The target is a DUF4333 domain-containing protein from Mycobacteroides, possibly just one domain of it.

Target sequence: MAEIPKSQLESDLKQAIKAKTGTSMRTVECKGPLKGQIGFKQYCVATAETDGSSAGVEVTATSVKGDGIDYDIEFVPAS

Starting antibody Fv, with residues numbered sequentially along the heavy (H:) and light (L:) chains, and unprefixed residues belonging to the target: VH: QVQLVQSGAEVKKPGSSVKVSCKASGGSLSTRYTSWVRQAPGQGLEWMGGIHARLGFTNYAQKFQGRVTITADESTSTAYMELSSLRSEDTAVYYCARLSLSISSRRESAVWGQGTMVTVSS VL: QSVLTQPPSVSGAPGQRVTISCTGGNSNIGSDFYVHWYQQLPGAAPKLLIYGRNSRASGVPDRFSGSQSGTSASLAITGLQADDEADYYCQSFDILNFLWFFGGGTQLTVL

The predicted pose of the binder on its target:
Amino acid sequence: MAEIPKSQLESDLKQAIKAKTGTSMRTVECKGPLKGQIGFKQYCVATAETDGSSAGVEVTATSVKGDGIDYDIEFVPAS
Amino acid sequence: QVQLVQSGAEVKKPGSSVKVSCKASGGSLSTRYTSWVRQAPGQGLEWMGGIHARLGFTNYAQKFQGRVTITADESTSTAYMELSSLRSEDTAVYYCARLSLSISSRRESAVWGQGTMVTVSS
Amino acid sequence: QSVLTQPPSVSGAPGQRVTISCTGGNSNIGSDFYVHWYQQLPGAAPKLLIYGRNSRASGVPDRFSGSQSGTSASLAITGLQADDEADYYCQSFDILNFLWFFGGGTQLTVL
Repeated sequence: MAEIPKSQLESDLKQAIKAKTGTSMRTVECKGPLKGQIGFKQYCVATAETDGSSAGVEVTATSVKGDGIDYDIEFVPAS
Repeated sequence: QVQLVQSGAEVKKPGSSVKVSCKASGGSLSTRYTSWVRQAPGQGLEWMGGIHARLGFTNYAQKFQGRVTITADESTSTAYMELSSLRSEDTAVYYCARLSLSISSRRESAVWGQGTMVTVSS
Repeated sequence: QSVLTQPPSVSGAPGQRVTISCTGGNSNIGSDFYVHWYQQLPGAAPKLLIYGRNSRASGVPDRFSGSQSGTSASLAITGLQADDEADYYCQSFDILNFLWFFGGGTQLTVL
């Protein structure tokens, strides 16, 4: 079963957040990997570079093609 | 493909309340944060607040804090916005919308309801 | 409150290029100012045009583009058509405080 490992997902999300929103994150910490199952959800916390404030990130797998997993992200309040 | 379908137009007297519904079809309400945005005649868009039903949070714009209540019923895939103590200035079209920030692997296509006209008059 | 400033109106002739500015830019954490751009035709709900740095929403032609510098963002429309006559809004999201802001809107007239 394809998956994006936790550490790779965290790195990918840091880059994606910067690319999509312009916001530099110091860290992204996910609860686990993103499994290659359409509709699988992963939850992460992104911490801002500037002041250490946090935002929640919900990641949803949307397609699986071979080893590649496409996904959507949605910002949510940090818990 | 998610569609957001809102309840019909309403005419209300000052001091009363209105409750507008927003039903998600072709998908689940609980998968995304749903916003409420209003637009008075000839005026701009104004964000009121929103709800993420599955994650169990709501938040409100400061202007509406204390007058607006946003709820959801996951069993019917329907969000509700209730605005109390209505005044003539609350006459507006009220939209529900999914205002996504980003999609990392797809082009965005924000989803808006058709709008609900609320008229407040004596 | 909204800190996003747009000109109230802009105009251009068919075939020309116009830009619509959106200035304000301190709601996001980070160095870049990105906004979403919406088009609202008369009597219709708003429609997403541009998101992120310069990503076009589904079905939006490439004559619509976004750019940003400092605390300012711009929507550019080239090859103006009569059907572009609409109101245009920028919108930002404060991800730390989970707040959404719209600009005041810009009425585009195609002369």

Every structure and outcome here comes from computation, not from an assay.

In trial 1, if glycine is introduced in place of L:Ser55, the predicted verdict for binding is little change. This CDR-L2 serine only grazes the target's Lys20, and glycine makes no lasting contact, so there seems little to lose. The starting design remains the incumbent, the best so far.

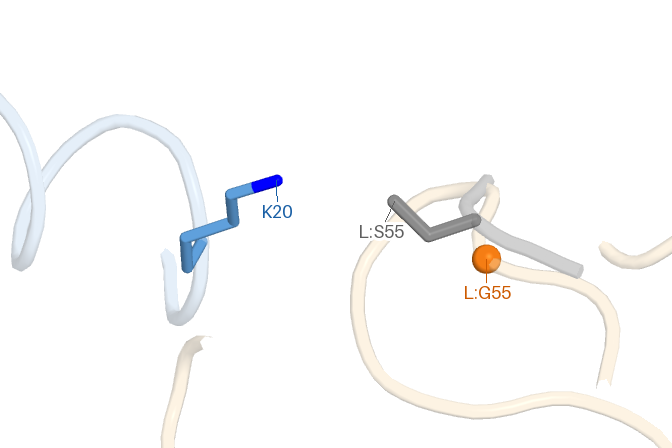
Glycine in place of L:Ser55 near Lys20, with the old side chain gray, the new one orange and target residues blue. Only one of the repeated predictions is pictured each time, with dashes for its possible hydrogen bonds; the text follows the consensus of the predictions, so the two can differ.

Trial 2 brings lysine in place of H:Arg106, valine in place of L:Ile95 and serine in place of L:Leu96, and predicted binding gets far worse. No reliable complex emerges. The arginine was peripheral, but in CDR-L3 the isoleucine lay against Thr23 and Phe75, and the leucine against Ala48, Ser53 and Ser54. Shrinking both plausibly costs nonpolar contact.

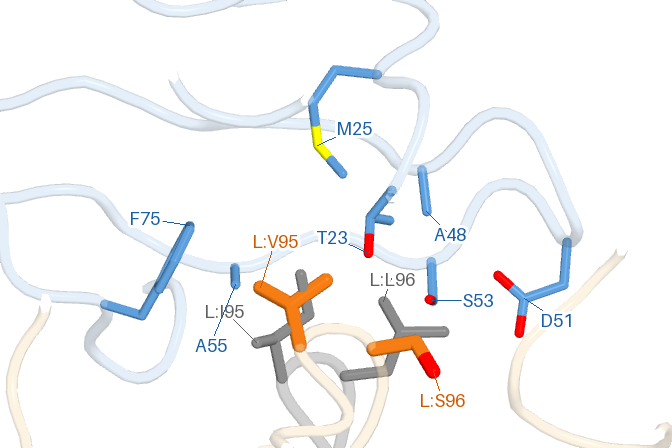
Valine at L:95 and serine at L:96, with Thr23, Ala48, Ser53 and Phe75.

For trial 3, the prediction is that tyrosine in place of H:Leu55, with threonine in place of H:Leu101, strengthens binding. In CDR-H2, leucine touched only Val76; tyrosine also reaches Tyr43 and Pro77 and hydrogen-bonds to Glu58. In CDR-H3, threonine keeps the contact with Phe75 and adds hydrogen bonds to Glu74 and the Phe75 backbone. Both hydroxyls appear to suit these strands, though the credit cannot be divided. Both mutations enter the incumbent.

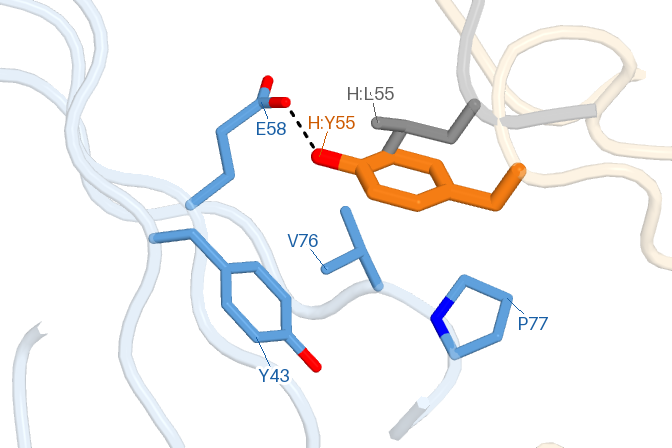
Tyrosine in place of H:Leu55, with Tyr43, Glu58, Val76 and Pro77.

Trial 4, with tyrosine in place of H:Arg54, phenylalanine in place of H:Tyr55 and alanine in place of H:Ser104, is predicted to be very detrimental relative to the incumbent. The model cannot place it reliably. It removes the arginine's salt bridge and the tyrosine's hydrogen bond, both to Glu58, and the serine hydroxyl that bonded to the backbone of Tyr71 and Ile73. Any of these losses could matter.

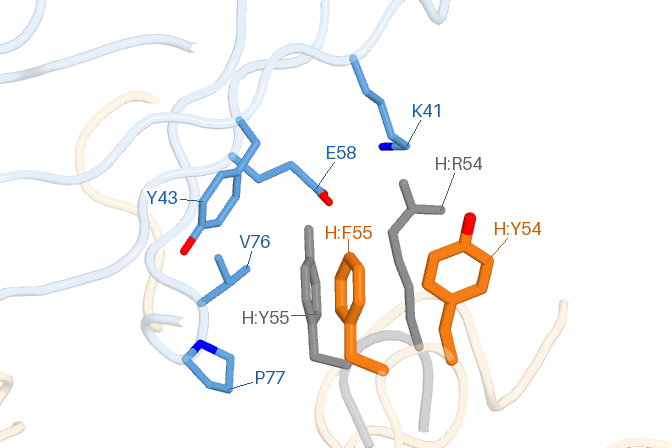
Tyrosine at H:54 and phenylalanine at H:55, overlaid on the earlier pose near Lys41, Tyr43 and Glu58.

Predicted affinity after trial 5, with lysine in place of H:Arg54, tryptophan in place of L:Tyr34 and asparagine in place of L:Arg53, is improved. Lysine preserves the Glu58 salt bridge. Tryptophan, in CDR-L1, rests against Thr21 and Phe75 as tyrosine did, while asparagine gives up the arginine's contacts with Thr21. The larger ring may fit better, but the contacts do not explain the gain. All three are carried forward.

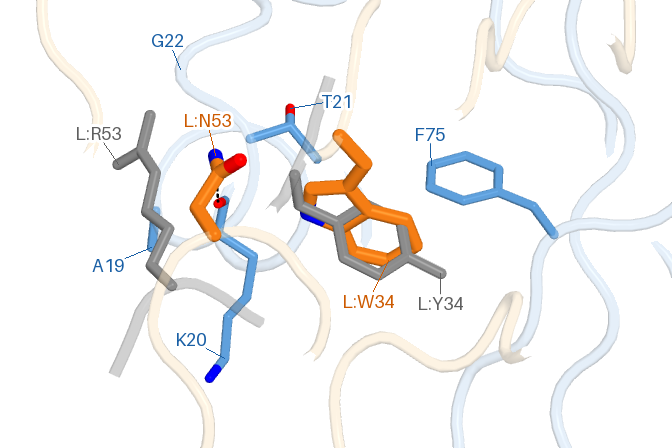
Tryptophan at L:34 and asparagine at L:53, with Lys20, Thr21 and Phe75.

If trial 6 introduces valine in place of H:Ile103, tryptophan in place of L:Leu96 and aspartate in place of L:Phe98, the computed verdict is severe impairment. No dependable pose is found. The isoleucine nestled among Lys20, Ile73 and Phe75, the leucine met Ala48, and the phenylalanine covered Val76 and Pro77. A charge facing that last, nonpolar pair is a likely liability, though valine may also be too short or tryptophan too bulky.

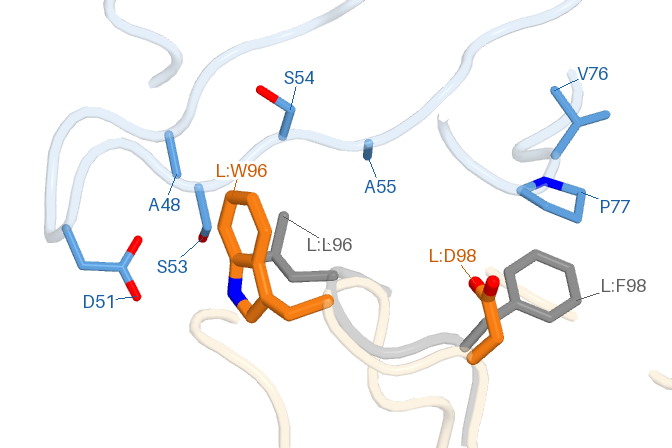
Tryptophan at L:96 and aspartate at L:98, overlaid on the earlier pose near Ala48, Val76 and Pro77.

Now, when it comes to trial 7, with glutamine in place of H:Phe57, leucine in place of H:Ile103 and arginine in place of L:Ile95, modelled binding gets much worse. Yet glutamine still meets Pro77, leucine keeps the isoleucine's contacts, and arginine adds hydrogen bonds to Thr21 and Thr23. Elsewhere, H:Ser104 loses its bond to Ile73, and L:Asp32 approaches the like-charged Asp51. Burying polar groups where nonpolar ones sat may cost more than the new bonds repay.

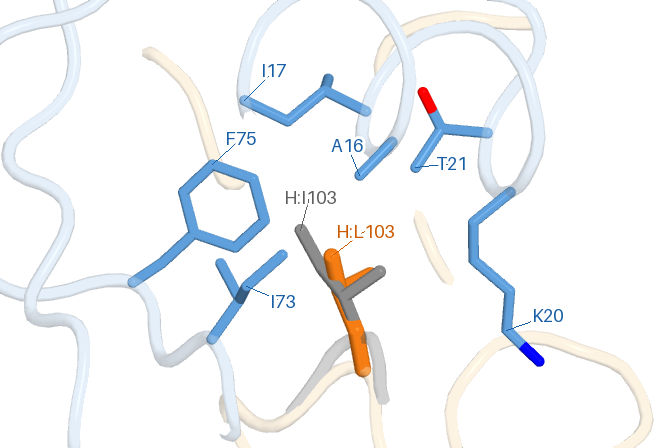
Leucine in place of H:Ile103, with Ile17, Lys20, Ile73 and Phe75.

In trial 8, the expectation is that aspartate in place of L:Ser55 leaves binding about the same. The incumbent's serine hydrogen-bonds to Lys20, and aspartate makes this a salt bridge. Competition from water may cancel the benefit. The mutation is not kept.

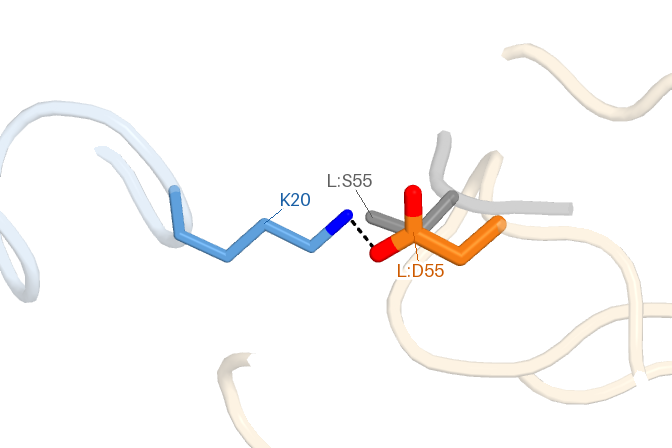
Aspartate in place of L:Ser55, beside Lys20.

Trial 9, with methionine in place of H:Ile103, tyrosine in place of L:Phe93 and threonine in place of L:Phe98, is predicted to be strongly detrimental. The complex is too uncertain to show new contacts. H:Ile103 and L:Phe93 both leaned on Phe75, and L:Phe98 on Val76 and Pro77, so all three mutations probably disturb one nonpolar stretch.

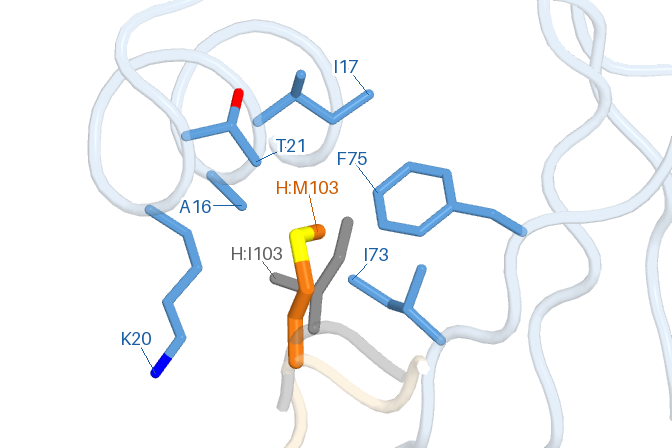
Methionine in place of H:Ile103, with Ile17, Lys20, Ile73 and Phe75.

Computed affinity after trial 10, with histidine in place of H:Tyr55, tyrosine in place of H:Phe57 and threonine in place of L:Ser31, is reduced. Histidine still touches Tyr43 and Val76 but misses Glu58. The ring at H:57 stays against Pro77, and L:31 remains marginal, making the lost hydrogen bond the likeliest cause.

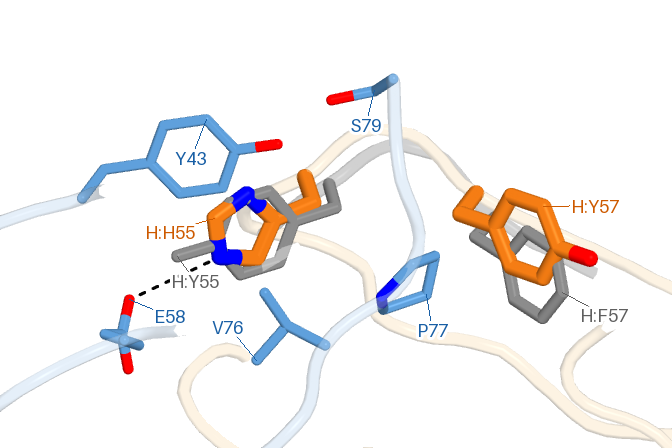
Histidine at H:55 and tyrosine at H:57, with Tyr43, Glu58, Val76 and Pro77.

If trial 11 introduces lysine in place of H:Tyr55 and asparagine in place of H:Phe57, the predicted verdict is impairment. Lysine touches Val76 but neither Tyr43 nor Glu58, and H:Lys54 loses its salt bridge too. Asparagine reaches Pro77 and Ser79, but with less nonpolar surface. A positive charge near Glu58 is apparently no substitute for a well-placed tyrosine.

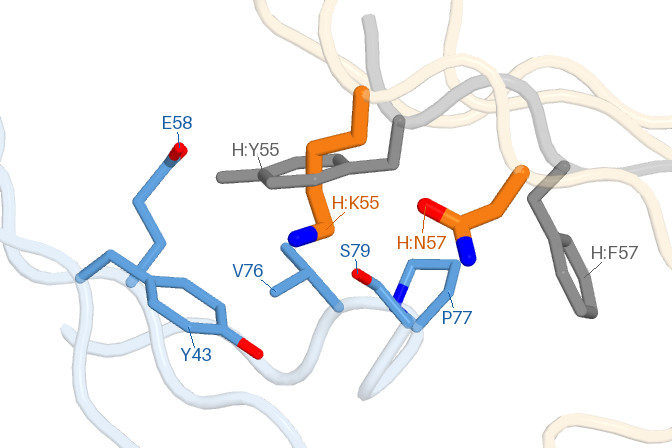
Lysine at H:55 and asparagine at H:57, with Tyr43, Glu58, Pro77 and Ser79.

With tyrosine in place of H:Ser102 and glycine in place of L:Phe98 in trial 12, predicted binding gets far worse. No trustworthy pose results. The serine merely brushed Ile73 and Glu74, and a ring may crowd them. Glycine strips the cover from Val76 and Pro77, making L:Phe98 a recurring suspect, although it is never mutated alone.

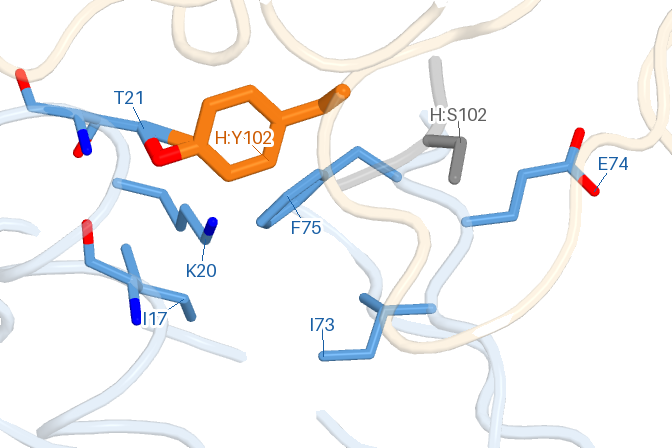
Tyrosine in place of H:Ser102, with Ile73, Glu74 and Phe75.

For trial 13, the forecast is that glutamate in place of H:Phe57, aspartate in place of L:Asn53 and serine in place of L:Leu96 together weaken binding. Glutamate sets a charge against Pro77, and aspartate only skims Lys20, where asparagine had no stable contact. Serine loses the leucine's hold on Ala48. Again, nonpolar contact seems to be traded for little.

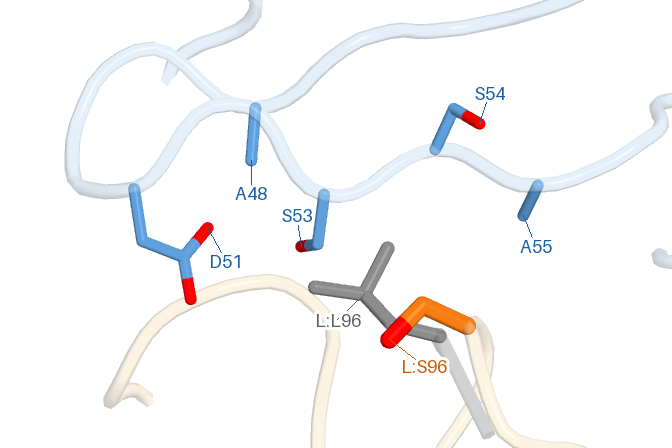
Serine in place of L:Leu96, with Ala48, Ser53 and Ser54.

In trial 14, serine in place of L:Asp32 is predicted to be roughly neutral relative to the incumbent. Aspartate hydrogen-bonded to Thr23 and Thr50, whereas serine hardly reaches Thr23. These bonds to target loops seem dispensable, and the incumbent stands.

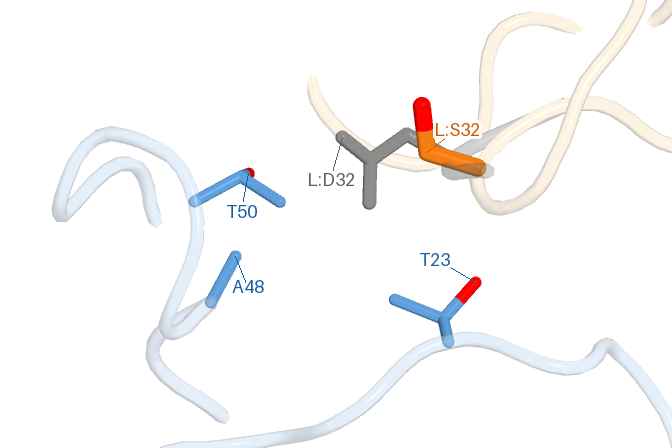
Serine in place of L:Asp32, with Thr23, Ala48 and Thr50.

Modelled affinity after trial 15, with phenylalanine in place of L:Leu96, is improved. Leucine touched just Ala48, while the ring spreads across Met25, Thr47, Ala48, Ser53, Ser54 and Ala55. L:Trp34 also gains hydrogen bonds to Thr21 and Thr23, and L:Asn53 one to the Thr21 backbone. This lone mutation earns the credit, probably by filling a patch of mostly small residues that serine underfills and tryptophan may overfill. It joins the incumbent.

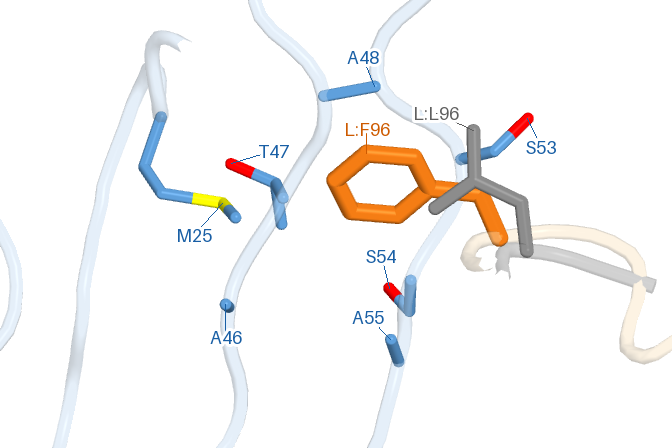
Phenylalanine in place of L:Leu96, with Met25, Thr47, Ala48, Ser53, Ser54 and Ala55.

If trial 16 introduces threonine in place of H:Ser104 and asparagine in place of L:Ser55, the predicted verdict is essentially no change. Threonine touches Ile73 and bonds to its backbone, which the incumbent's serine no longer does, and asparagine keeps the hydrogen bond to Lys20. The extra contact brings no evident gain, and neither mutation is kept.

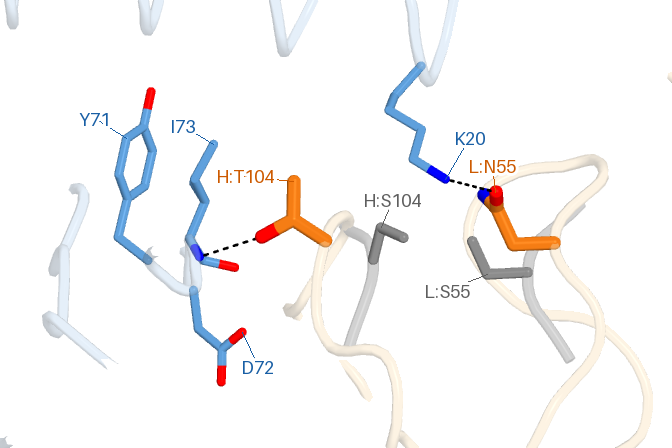
Threonine at H:104 and asparagine at L:55, with Lys20, Asp72 and Ile73.

The best design overall is that of trial 15, carrying H:Lys54, H:Tyr55, H:Thr101, L:Trp34, L:Asn53 and L:Phe96. It is predicted to bind far better than the start, with a confidently modelled interface.

Final sequence: VH: QVQLVQSGAEVKKPGSSVKVSCKASGGSLSTRYTSWVRQAPGQGLEWMGGIHAKYGFTNYAQKFQGRVTITADESTSTAYMELSSLRSEDTAVYYCARLSTSISSRRESAVWGQGTMVTVSS VL: QSVLTQPPSVSGAPGQRVTISCTGGNSNIGSDFWVHWYQQLPGAAPKLLIYGNNSRASGVPDRFSGSQSGTSASLAITGLQADDEADYYCQSFDIFNFLWFFGGGTQLTVL

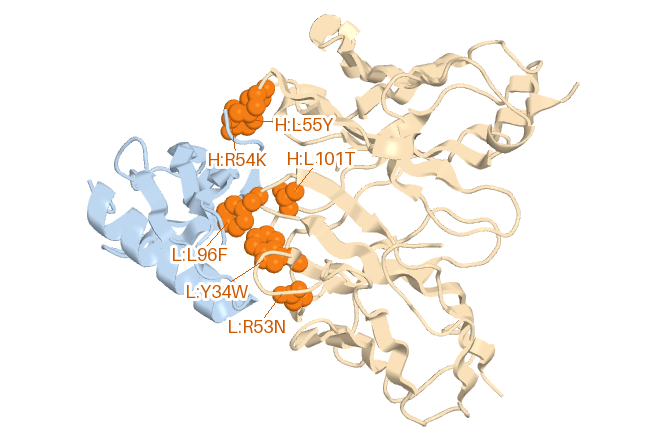
The final complex, with the target pale blue, the binder pale orange and side chains that differ from the start as orange spheres.

The predictions favor a binder that covers the target from Ile73 to Pro77 with nonpolar side chains: isoleucine at H:103 and L:95, tryptophan at L:34, and phenylalanine at L:98 and H:57. Along the same strand, H:Thr101 and H:Ile103 supply backbone hydrogen bonds. Glu58 appears to want both a positive residue at H:54 and the tyrosine hydroxyl at H:55. The patch around Ala48 prefers phenylalanine to leucine at L:96, the only gain traced to a single mutation. L:55 and L:32 tolerate the changes tried.

The predictions argue against shrinking the nonpolar residues, making them polar or charged, or abandoning Glu58, although these warnings all rest on combined mutations. An extra polar contact, such as a salt bridge to Lys20, need not improve predicted binding.